Client: The target is the Mth938-like domain-containing protein from unclassified Kangiella: MNSYDNSKIIINGVSYSEPIAINGEKIITNSAIPAIKDMSIKDLKSLGFSDYEVVLLGTGNTLEFPDWELVEEAQCLGTPLEIMNTGAACRTFAILAGEGRKVLAILQP

The starting minibinder is: SRYYGISRLLMGAEGNLEEYFTRAAERTDDPDMREIARLLARNAPELQPHYDAFRNARSSEEKKEAFERLYIPAMEFADSL

Predicted starting complex, target first:
């Protein structure tokens, strides 16, 4: 079960205090996910974001928008970022992954 | 609470939001997307001025600010599901 509490992301009972990305409940990478304000399209591409039906961007305790260039570039590449706080991202991911959808969640603690 | 599809619906929108979101709900075979599209259609009158500002924005900074003003209320409506 994936959850978010006290700025910690919990994946199958393991606690993460650093940014992570997940799909189908597999951790894709534990490194090099920058803060929202520093994120670029290169970071999204390295995660293979355009191969997914849905990309969730969990921004931590509260909603934090990335630079417009990133939002626009993701849209132009066909997979807009669904931006929400990390708790909401964990809940939405669980629903979509449970339905068998191809979903990527990029989660800030 | 399910907020999947808000960005996709908002960035794909054009013209009158109520009409657009109503059509989006009718055309999708994705029940998650349909639920959000119906919600946005019901609340379109509140969203429309923010959307108009977003479409009229001329700089990247103006677009970001206007999109936030559009996106945050849409998320708040979704949070009520």
């Amino acid at each position: 079960m994936n959850s978010y509490d006290n700025s910690k992301i919990i994946i199958n009972g393991v606690s993460y205090s650093e940014p992570i990305a997940i799909n189908g409940e597999k951790i894709i990478t534990n490194s090099a996910i920058p803060a929202i304000k520093d994120m670029s399209i290169k970071d999204l591409k390295s995660l293979g974001f355009s191969d997914y039906e849905v990309v969730l961007l969990g921004t931590g305790n509260t909603l934090e928008f990335p630079d417009w260039e990133l939002v626009e570039e993701a849209q132009c590449l066909g997979t807009p970022l669904e931006i929400m706080n990390t708790g909401a991202a964990c809940r939405t991911f669980a629903i979509l992954a449970g339905e068998g959808r191809k979903v990527l969640a990029i989660l800030q603690p | 609470s399910r907020y999947y599809g808000i960005s996709r619906l908002l960035m794909g929108a054009e013209g009158n939001l109520e009409e657009y979101f109503t059509r989006a709900a009718e055309r999708t075979d994705d029940p998650d997307m349909r639920e959000i599209a119906r919600l946005l259609a019901r609340n379109a009158p509140e969203l429309q001025p923010h959307y108009d500002a977003f479409r009229n924005a001329r700089s990247s900074e103006e677009k970001k600010e206007a999109f936030e003003r559009l996106y945050i209320p849409a998320m708040e409506f979704a949070d009520s599901l």

Consultant: All structures here are modeled, and every effect on binding is a prediction, not a measurement.

Client: Following Ile6Leu + Lys63Asn + Tyr71Arg, how does the binder compare with the template, the best design so far?

Consultant: It is predicted to bind far worse, with no reliable placement on the target. In the template, Ile6 bonds through its backbone to target Glu82, Lys63 lies against target Trp68, and Tyr71 contacts target Phe65 and Ile83. Arginine may suit that greasy patch poorly, but the substitutions cannot be separated.

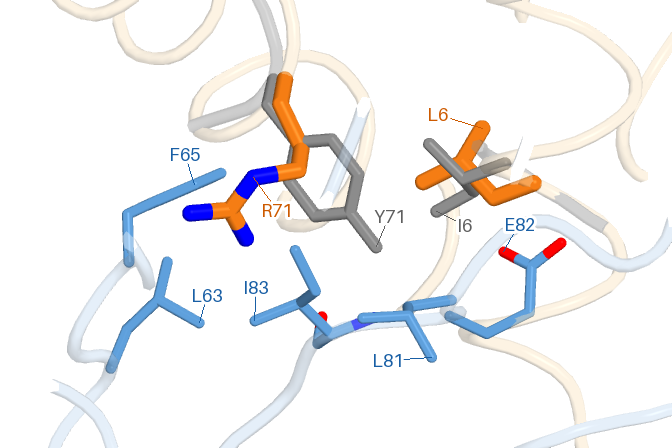
Tyr71Arg and Ile6Leu overlaid on the template pose near target Phe65, Glu82 and Ile83, with old side chains gray, new ones orange and target residues blue. These views use one predicted model apiece and draw its polar contacts as dashes; the discussion ignores those that don't recur across predictions.

Client: What's the binding verdict on Ser1Pro + Phe54Glu?

Consultant: Unfavorable: much weaker predicted binding, and no dependable pose. Binder Ser1 only grazes the target, whereas Phe54 rests on target Trp68. Replacing that aromatic partner with a charge is the likelier problem.

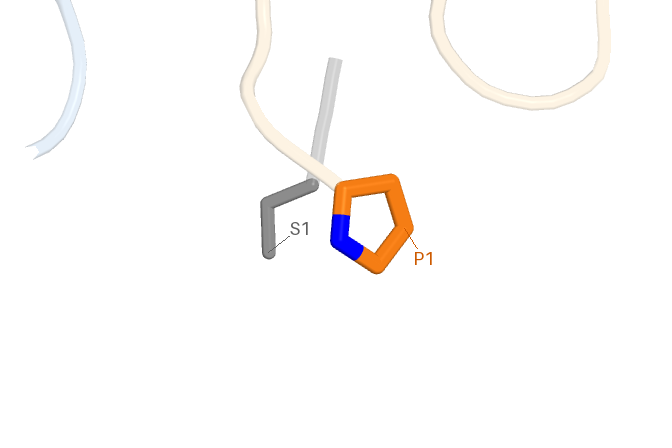
Ser1Pro, with no target residue near enough to draw.

Client: How does Asp30Arg + Tyr71Met alter recognition of the target?

Consultant: Predicted recognition worsens sharply, leaving the pose uncertain. Arginine could relieve binder Asp30's repulsion from target Glu53, but forfeits its salt bridge with target Arg101. Methionine lacks the ring and hydroxyl with which binder Tyr71 covers target Phe65 and hydrogen-bonds to the Ile83 backbone.

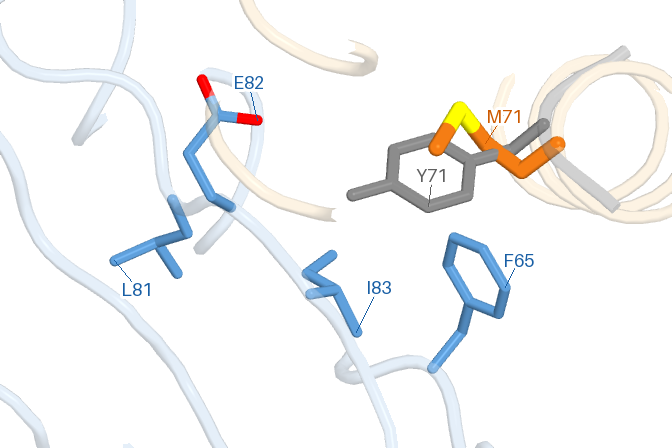
Tyr71Met overlaid on the template pose near target Phe65 and Ile83.

Client: Briefly: Arg8Lys + Phe67Tyr and binding?

Consultant: They impair it greatly in the model, which finds no convincing complex. Binder Arg8 lies on target Pro80 and hydrogen-bonds to the Glu53 backbone, which shorter lysine may not reach. Tyrosine adds a hydroxyl where binder Phe67 meets target Phe65 and Trp68. Either could be costly.

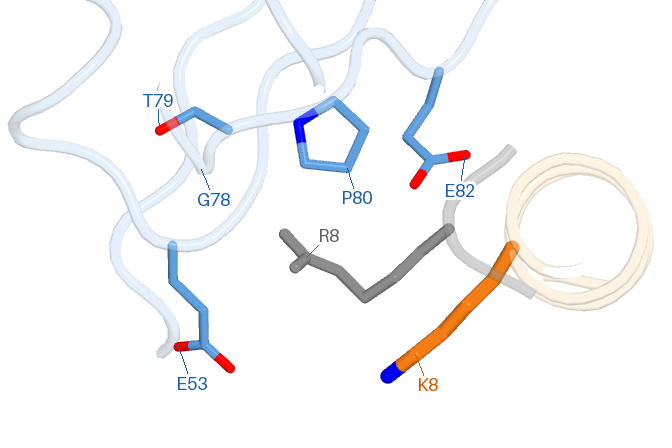
Arg8Lys near target Glu53, Pro80 and Glu82.

Client: Does Arg8Asn + Met75Ser make the binder bind better?

Consultant: No, it is expected to bind far worse. Binder Asn8 still touches target Pro80 and bonds to Glu82, but loses the Glu53 backbone. Binder Ser75 gives up methionine's packing on target Met84. Both side chains seem too short to replace what they remove.

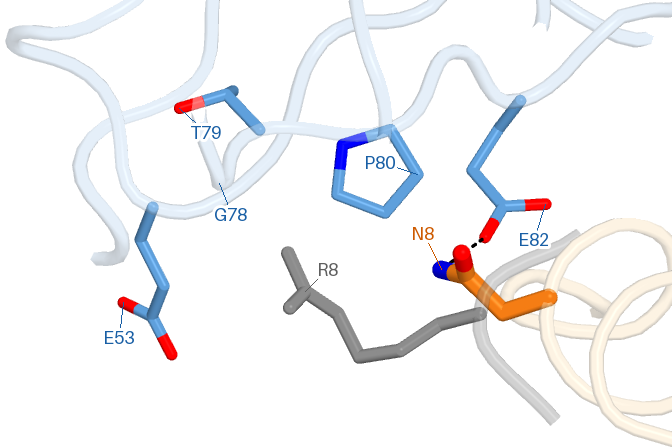
Arg8Asn near target Glu53, Pro80 and Glu82.

Client: Verdict on Arg2Asn + Pro45Gly?

Consultant: Beneficial, by prediction, so this becomes the template. Binder position 2 goes from brushing target Ile95 and Glu99 to brushing Thr92 and Ile95, while position 45, in helix 3, has no lasting target contact either way. The contacts do not explain the gain.

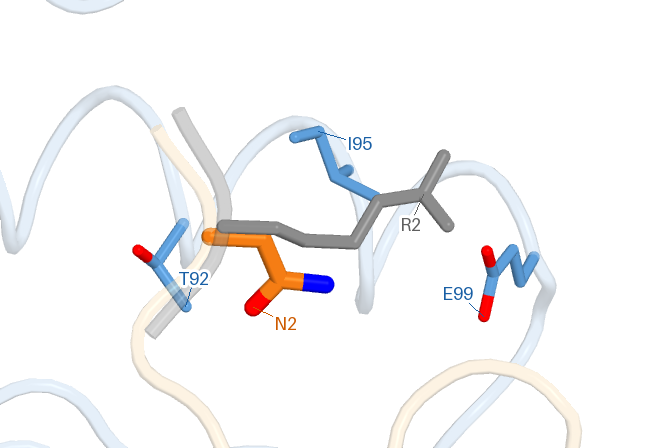
Arg2Asn near target Thr92, Ile95 and Glu99.

Client: Following Gly5Lys + Phe67Ile, how does binding compare with the template?

Consultant: It is predicted to be far worse. Binder Ile67 still contacts target Phe65 and Trp68, but the pose shifts. Binder positions 5 and 6 lose their backbone bonds to target Glu82, and Ser7 its bond to the target Leu81 backbone, despite new contacts with target Thr92. Perhaps this loop needs glycine's compactness.

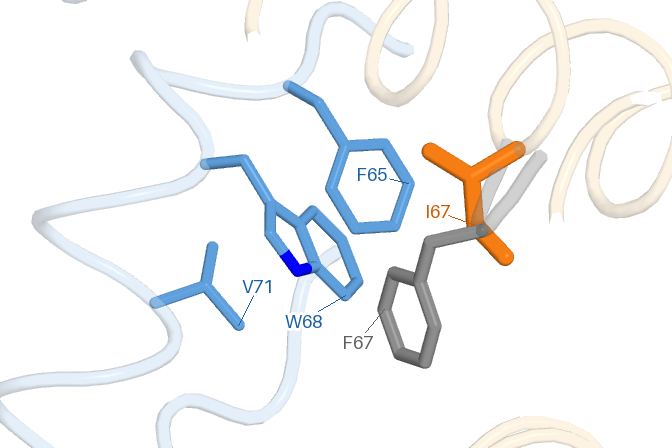
Phe67Ile near target Phe65, Trp68 and Val71.

Client: What's the binding verdict on Gly5Phe + Arg8Asp + Lys63Arg?

Consultant: Unfavorable: far weaker computed binding, without a trustworthy pose. Phenylalanine may crowd the binder loop that grips target Glu82, and aspartate brings negative charge near target Glu53 and Glu82. Any effect of binder Arg63 beside target Trp68 is obscured.

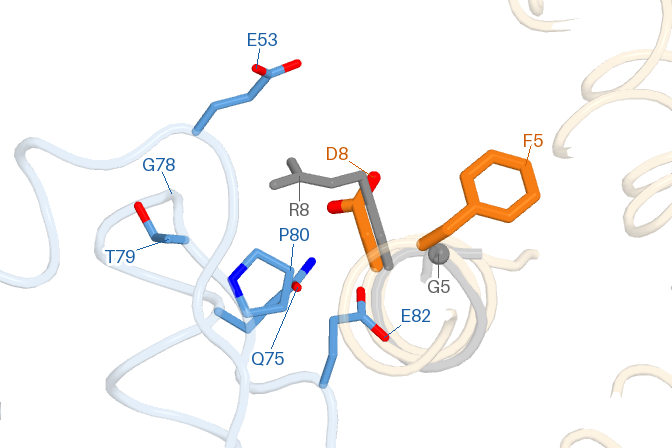
Arg8Asp and Gly5Phe overlaid on the template pose near target Glu53, Pro80 and Glu82.

Client: How does Lys63Phe + Lys64Arg alter recognition?

Consultant: It worsens greatly in the prediction, and no clear binding mode emerges. In helix 4 of the template, Lys63 lies along target Trp68, while Lys64 lies along target Phe65 and pairs with Asp67. Slender, flexible lysines may fit here better than bulkier groups.

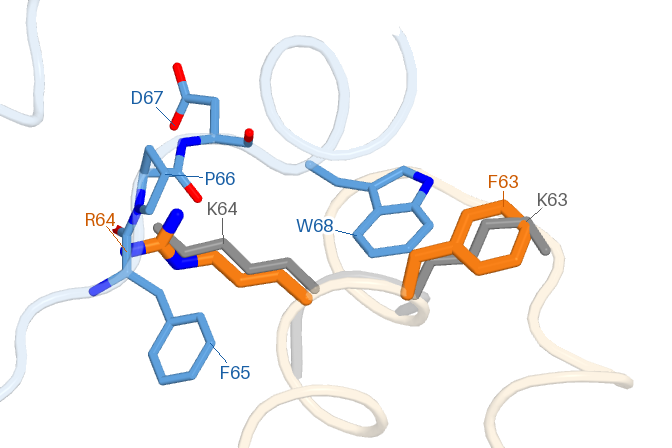
Lys64Arg and Lys63Phe overlaid on the template pose near target Phe65, Asp67 and Trp68.

Client: Briefly: Met11Tyr + Asp30Trp and binding?

Consultant: They impair predicted binding. Binder Tyr11 keeps target Trp68 and Gln75 but loses Val71. Binder Trp30 packs against target Glu53, Val54 and Arg101, yet Arg101 loses its salt bridges to binder Asp30 and Asp32 and its contacts with Tyr4. The added bulk apparently fails to repay those losses.

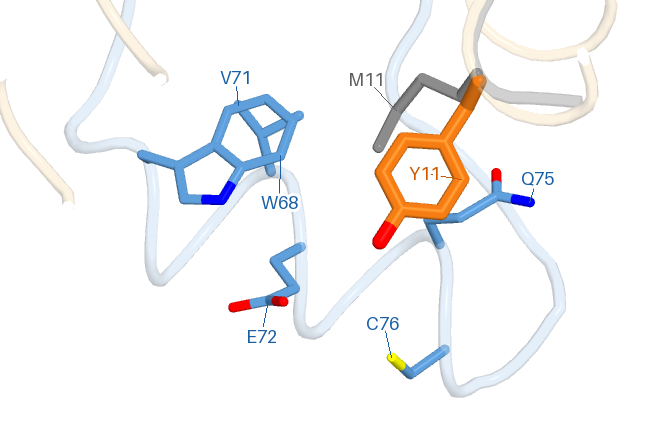
Met11Tyr near target Trp68, Val71 and Gln75.

Client: Does Ser7Thr + Asp32Leu + Met75Ile make it bind better?

Consultant: Yes, predicted binding goes up, and all three enter the template. Binder Thr7 keeps serine's hydrogen bonds, adds one to target Glu82, and extends its packing to target Pro80 and Leu81, plausibly through its extra methyl. Binder Leu32 removes a repulsion from target Glu99, at the cost of the Arg101 salt bridge. Binder Ile75 leaves target Met84, while Ile72 gains target Phe65. No single substitution can take the credit.

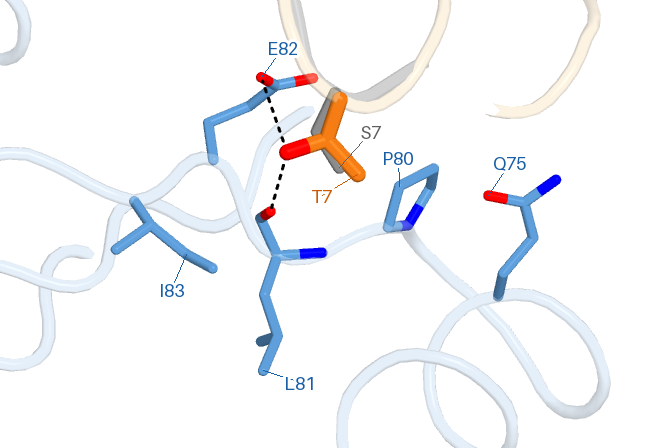
Ser7Thr near target Pro80, Leu81 and Glu82.

Client: Verdict on Gly5Tyr + Glu68Ala?

Consultant: Strongly detrimental in the model. As with lysine at binder position 5, the backbone bonds from positions 5 and 6 to target Glu82 disappear, again suggesting little room for a large side chain. Binder Ala68 also retains only a faint touch of glutamate's packing on target Phe65.

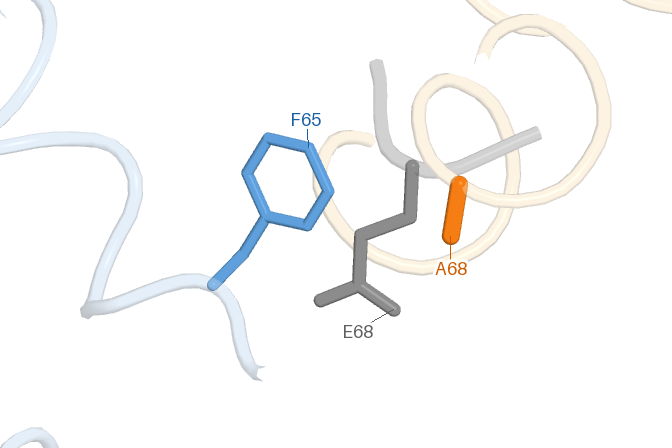
Glu68Ala near target Phe65.

Client: Following Met11Leu + Ser59Gly, how does the binder compare with the template?

Consultant: It is predicted to bind better, and both substitutions carry forward. Binder Leu11 keeps target Trp68 and Gln75 while dropping Val71, and binder Phe67 regains contact with target Phe65. Position 59, in a binder loop, makes no persistent target contact. Leucine's shape or a freer loop might help, but the contacts leave the cause open.

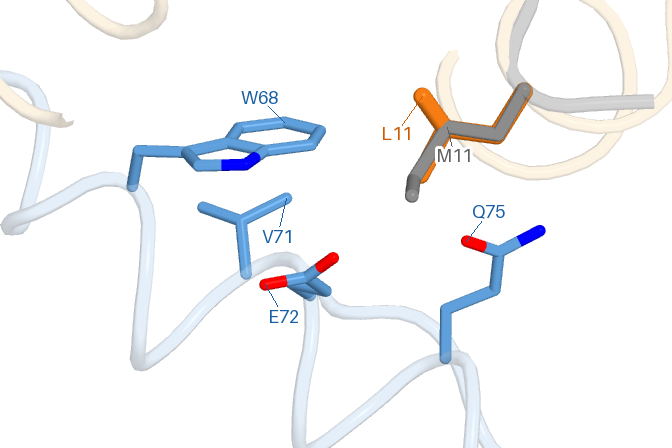
Met11Leu near target Trp68, Val71 and Gln75.

Client: What's the binding verdict on Tyr3His + Phe54Val + Ile72Leu?

Consultant: Unfavorable: much weaker modeled binding. Binder His3 keeps target Met84 but loses Ala88, Val54 no longer reaches target Trp68, and Leu72 moves from target Phe65 to Leu63. Binder Tyr4 also releases target Arg101. Thinner coverage of the target's aromatic rings is a plausible cause.

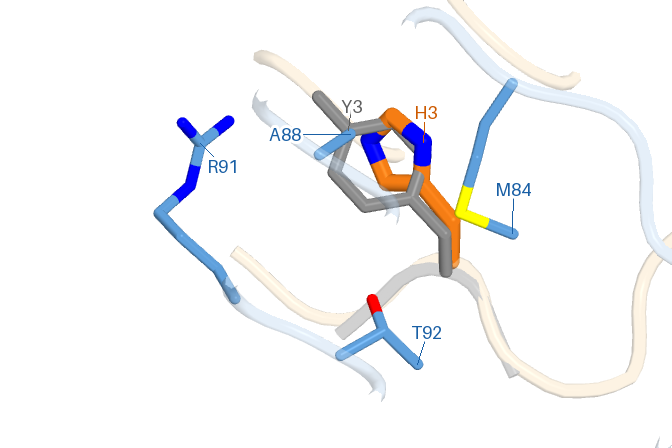
Tyr3His near target Met84 and Ala88.

Client: How does Tyr4Met + Lys63Trp + Glu68Trp alter recognition?

Consultant: Predicted recognition worsens severely, with no credible pose. Binder Tyr4 normally nestles against target Val54, Leu96 and Arg101, with a hydrogen bond to Arg101 that methionine cannot readily replace. The new tryptophans may also overfill the space beside target Trp68 and Phe65.

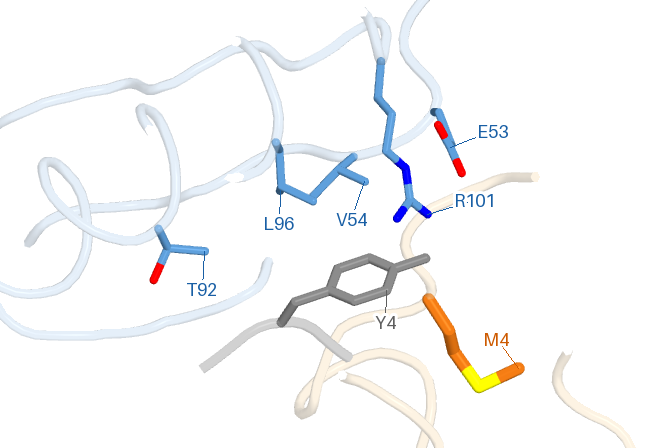
Tyr4Met overlaid on the template pose near target Val54, Leu96 and Arg101.

Client: Briefly: Arg8Asn + Leu32Phe + Lys64Arg and binding?

Consultant: They are expected to impair it. Binder Phe32 broadens leucine's contact with target Ile95 to include Leu96 and Glu99. However, binder Asn8 loses the target Glu53 backbone, and Arg64 abandons target Phe65 and the Asp67 salt bridge for Trp68. Keeping the charge evidently does not keep the geometry.

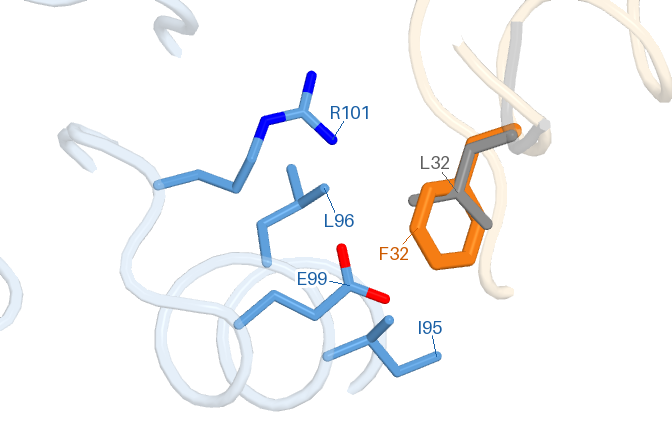
Leu32Phe near target Ile95, Leu96 and Glu99.

Client: Does Tyr3Gly + Leu32His make it bind better?

Consultant: No, predicted binding stays about the same, so the template stands. Binder Gly3 gives up packing on target Met84 and Ala88, though binder Ile75 picks up Met84. Binder His32 trades target Ile95 for a hydrogen bond to Glu99. Either Tyr3 is dispensable or the gains offset its loss.

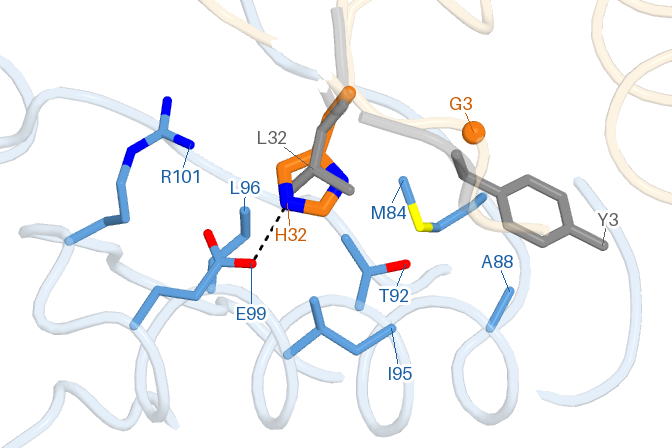
Leu32His and Tyr3Gly near target Met84, Ala88, Ile95 and Glu99.

Client: Verdict on Ser1Arg + Arg8Asn + Ile72Met?

Consultant: Detrimental, according to the prediction. Binder position 1 still only skims the target, and Met72 keeps target Phe65 while adding Leu63. The clear loss is again binder position 8's bond to the target Glu53 backbone, making asparagine the main suspect, although it is never tried alone.

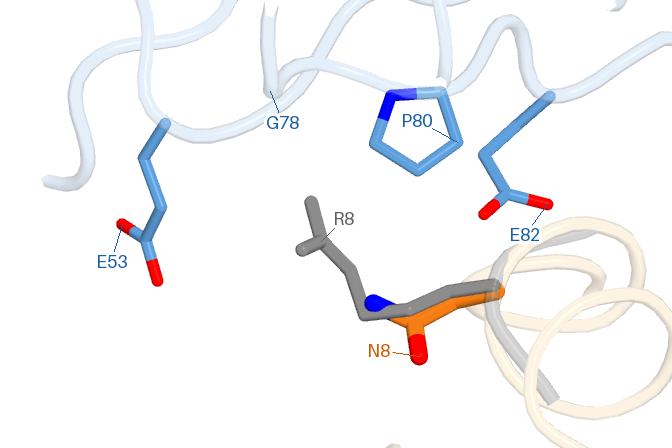
Arg8Asn near target Glu53, Pro80 and Glu82.

Client: Following Leu32Glu + Ser60Pro + Lys64Arg, how does binding compare with the template?

Consultant: It is predicted to be worse. Binder Glu32 swaps packing on target Ile95 for a negative charge beside Glu99. Binder Pro60 touches target Glu69 but lacks serine's hydrogen bond, and Arg64 again loses target Phe65 and the Asp67 salt bridge. Each could contribute.

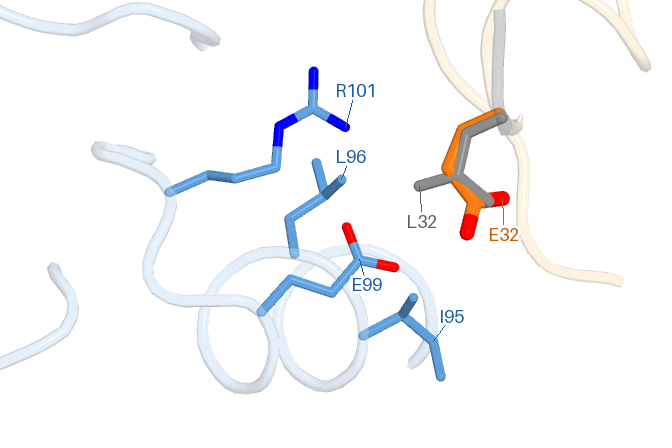
Leu32Glu near target Ile95, Glu99 and Arg101.

Client: Which design comes out best overall?

Consultant: The one carrying Arg2Asn + Ser7Thr + Met11Leu + Asp32Leu + Pro45Gly + Ser59Gly + Met75Ile. It is predicted to bind far better than the start, with a confidently modeled interface: SNYYGITRLLLGAEGNLEEYFTRAAERTDDPLMREIARLLARNAGELQPHYDAFRNARGSEEKKEAFERLYIPAIEFADSL

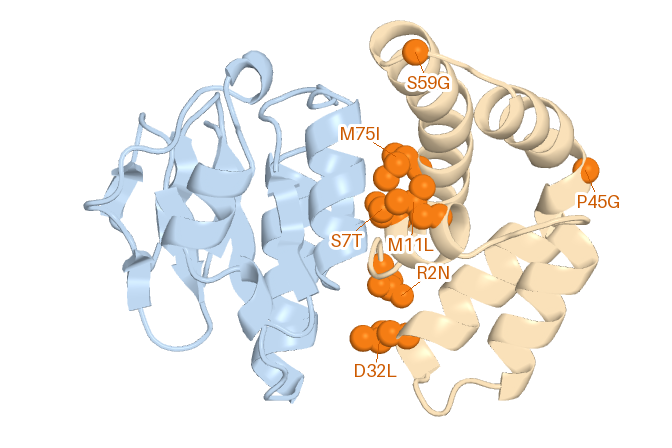
The final complex, with the target pale blue, the binder pale orange and side chains differing from the start as orange spheres.

Client: What does this target want from a binder?

Consultant: The predictions favor a close fit between binder positions 5 to 8 and target Pro80 to Glu82, held largely by backbone hydrogen bonds. That means glycine at 5, threonine at 7, and arginine at 8 to reach the target Glu53 backbone.

Around target Phe65 and Trp68, they favor the binder's aromatic Phe54, Phe67 and Tyr71, supported by aliphatic Leu11 and Ile72 and by Lys63, Lys64 and Glu68. Binder Lys64 also pairs with target Asp67, and Ser60 bonds to target Glu69. Target Arg101 is best served by binder Tyr4 and Asp30, while binder position 32 appears to accept leucine or histidine.

They disfavor large side chains at binder position 5, shorter ones at 8, arginine at 64, loss of the aromatics at 4, 54, 67 and 71, and negative charge beside target Glu99. Since every trial combines substitutions, each preference remains an inference.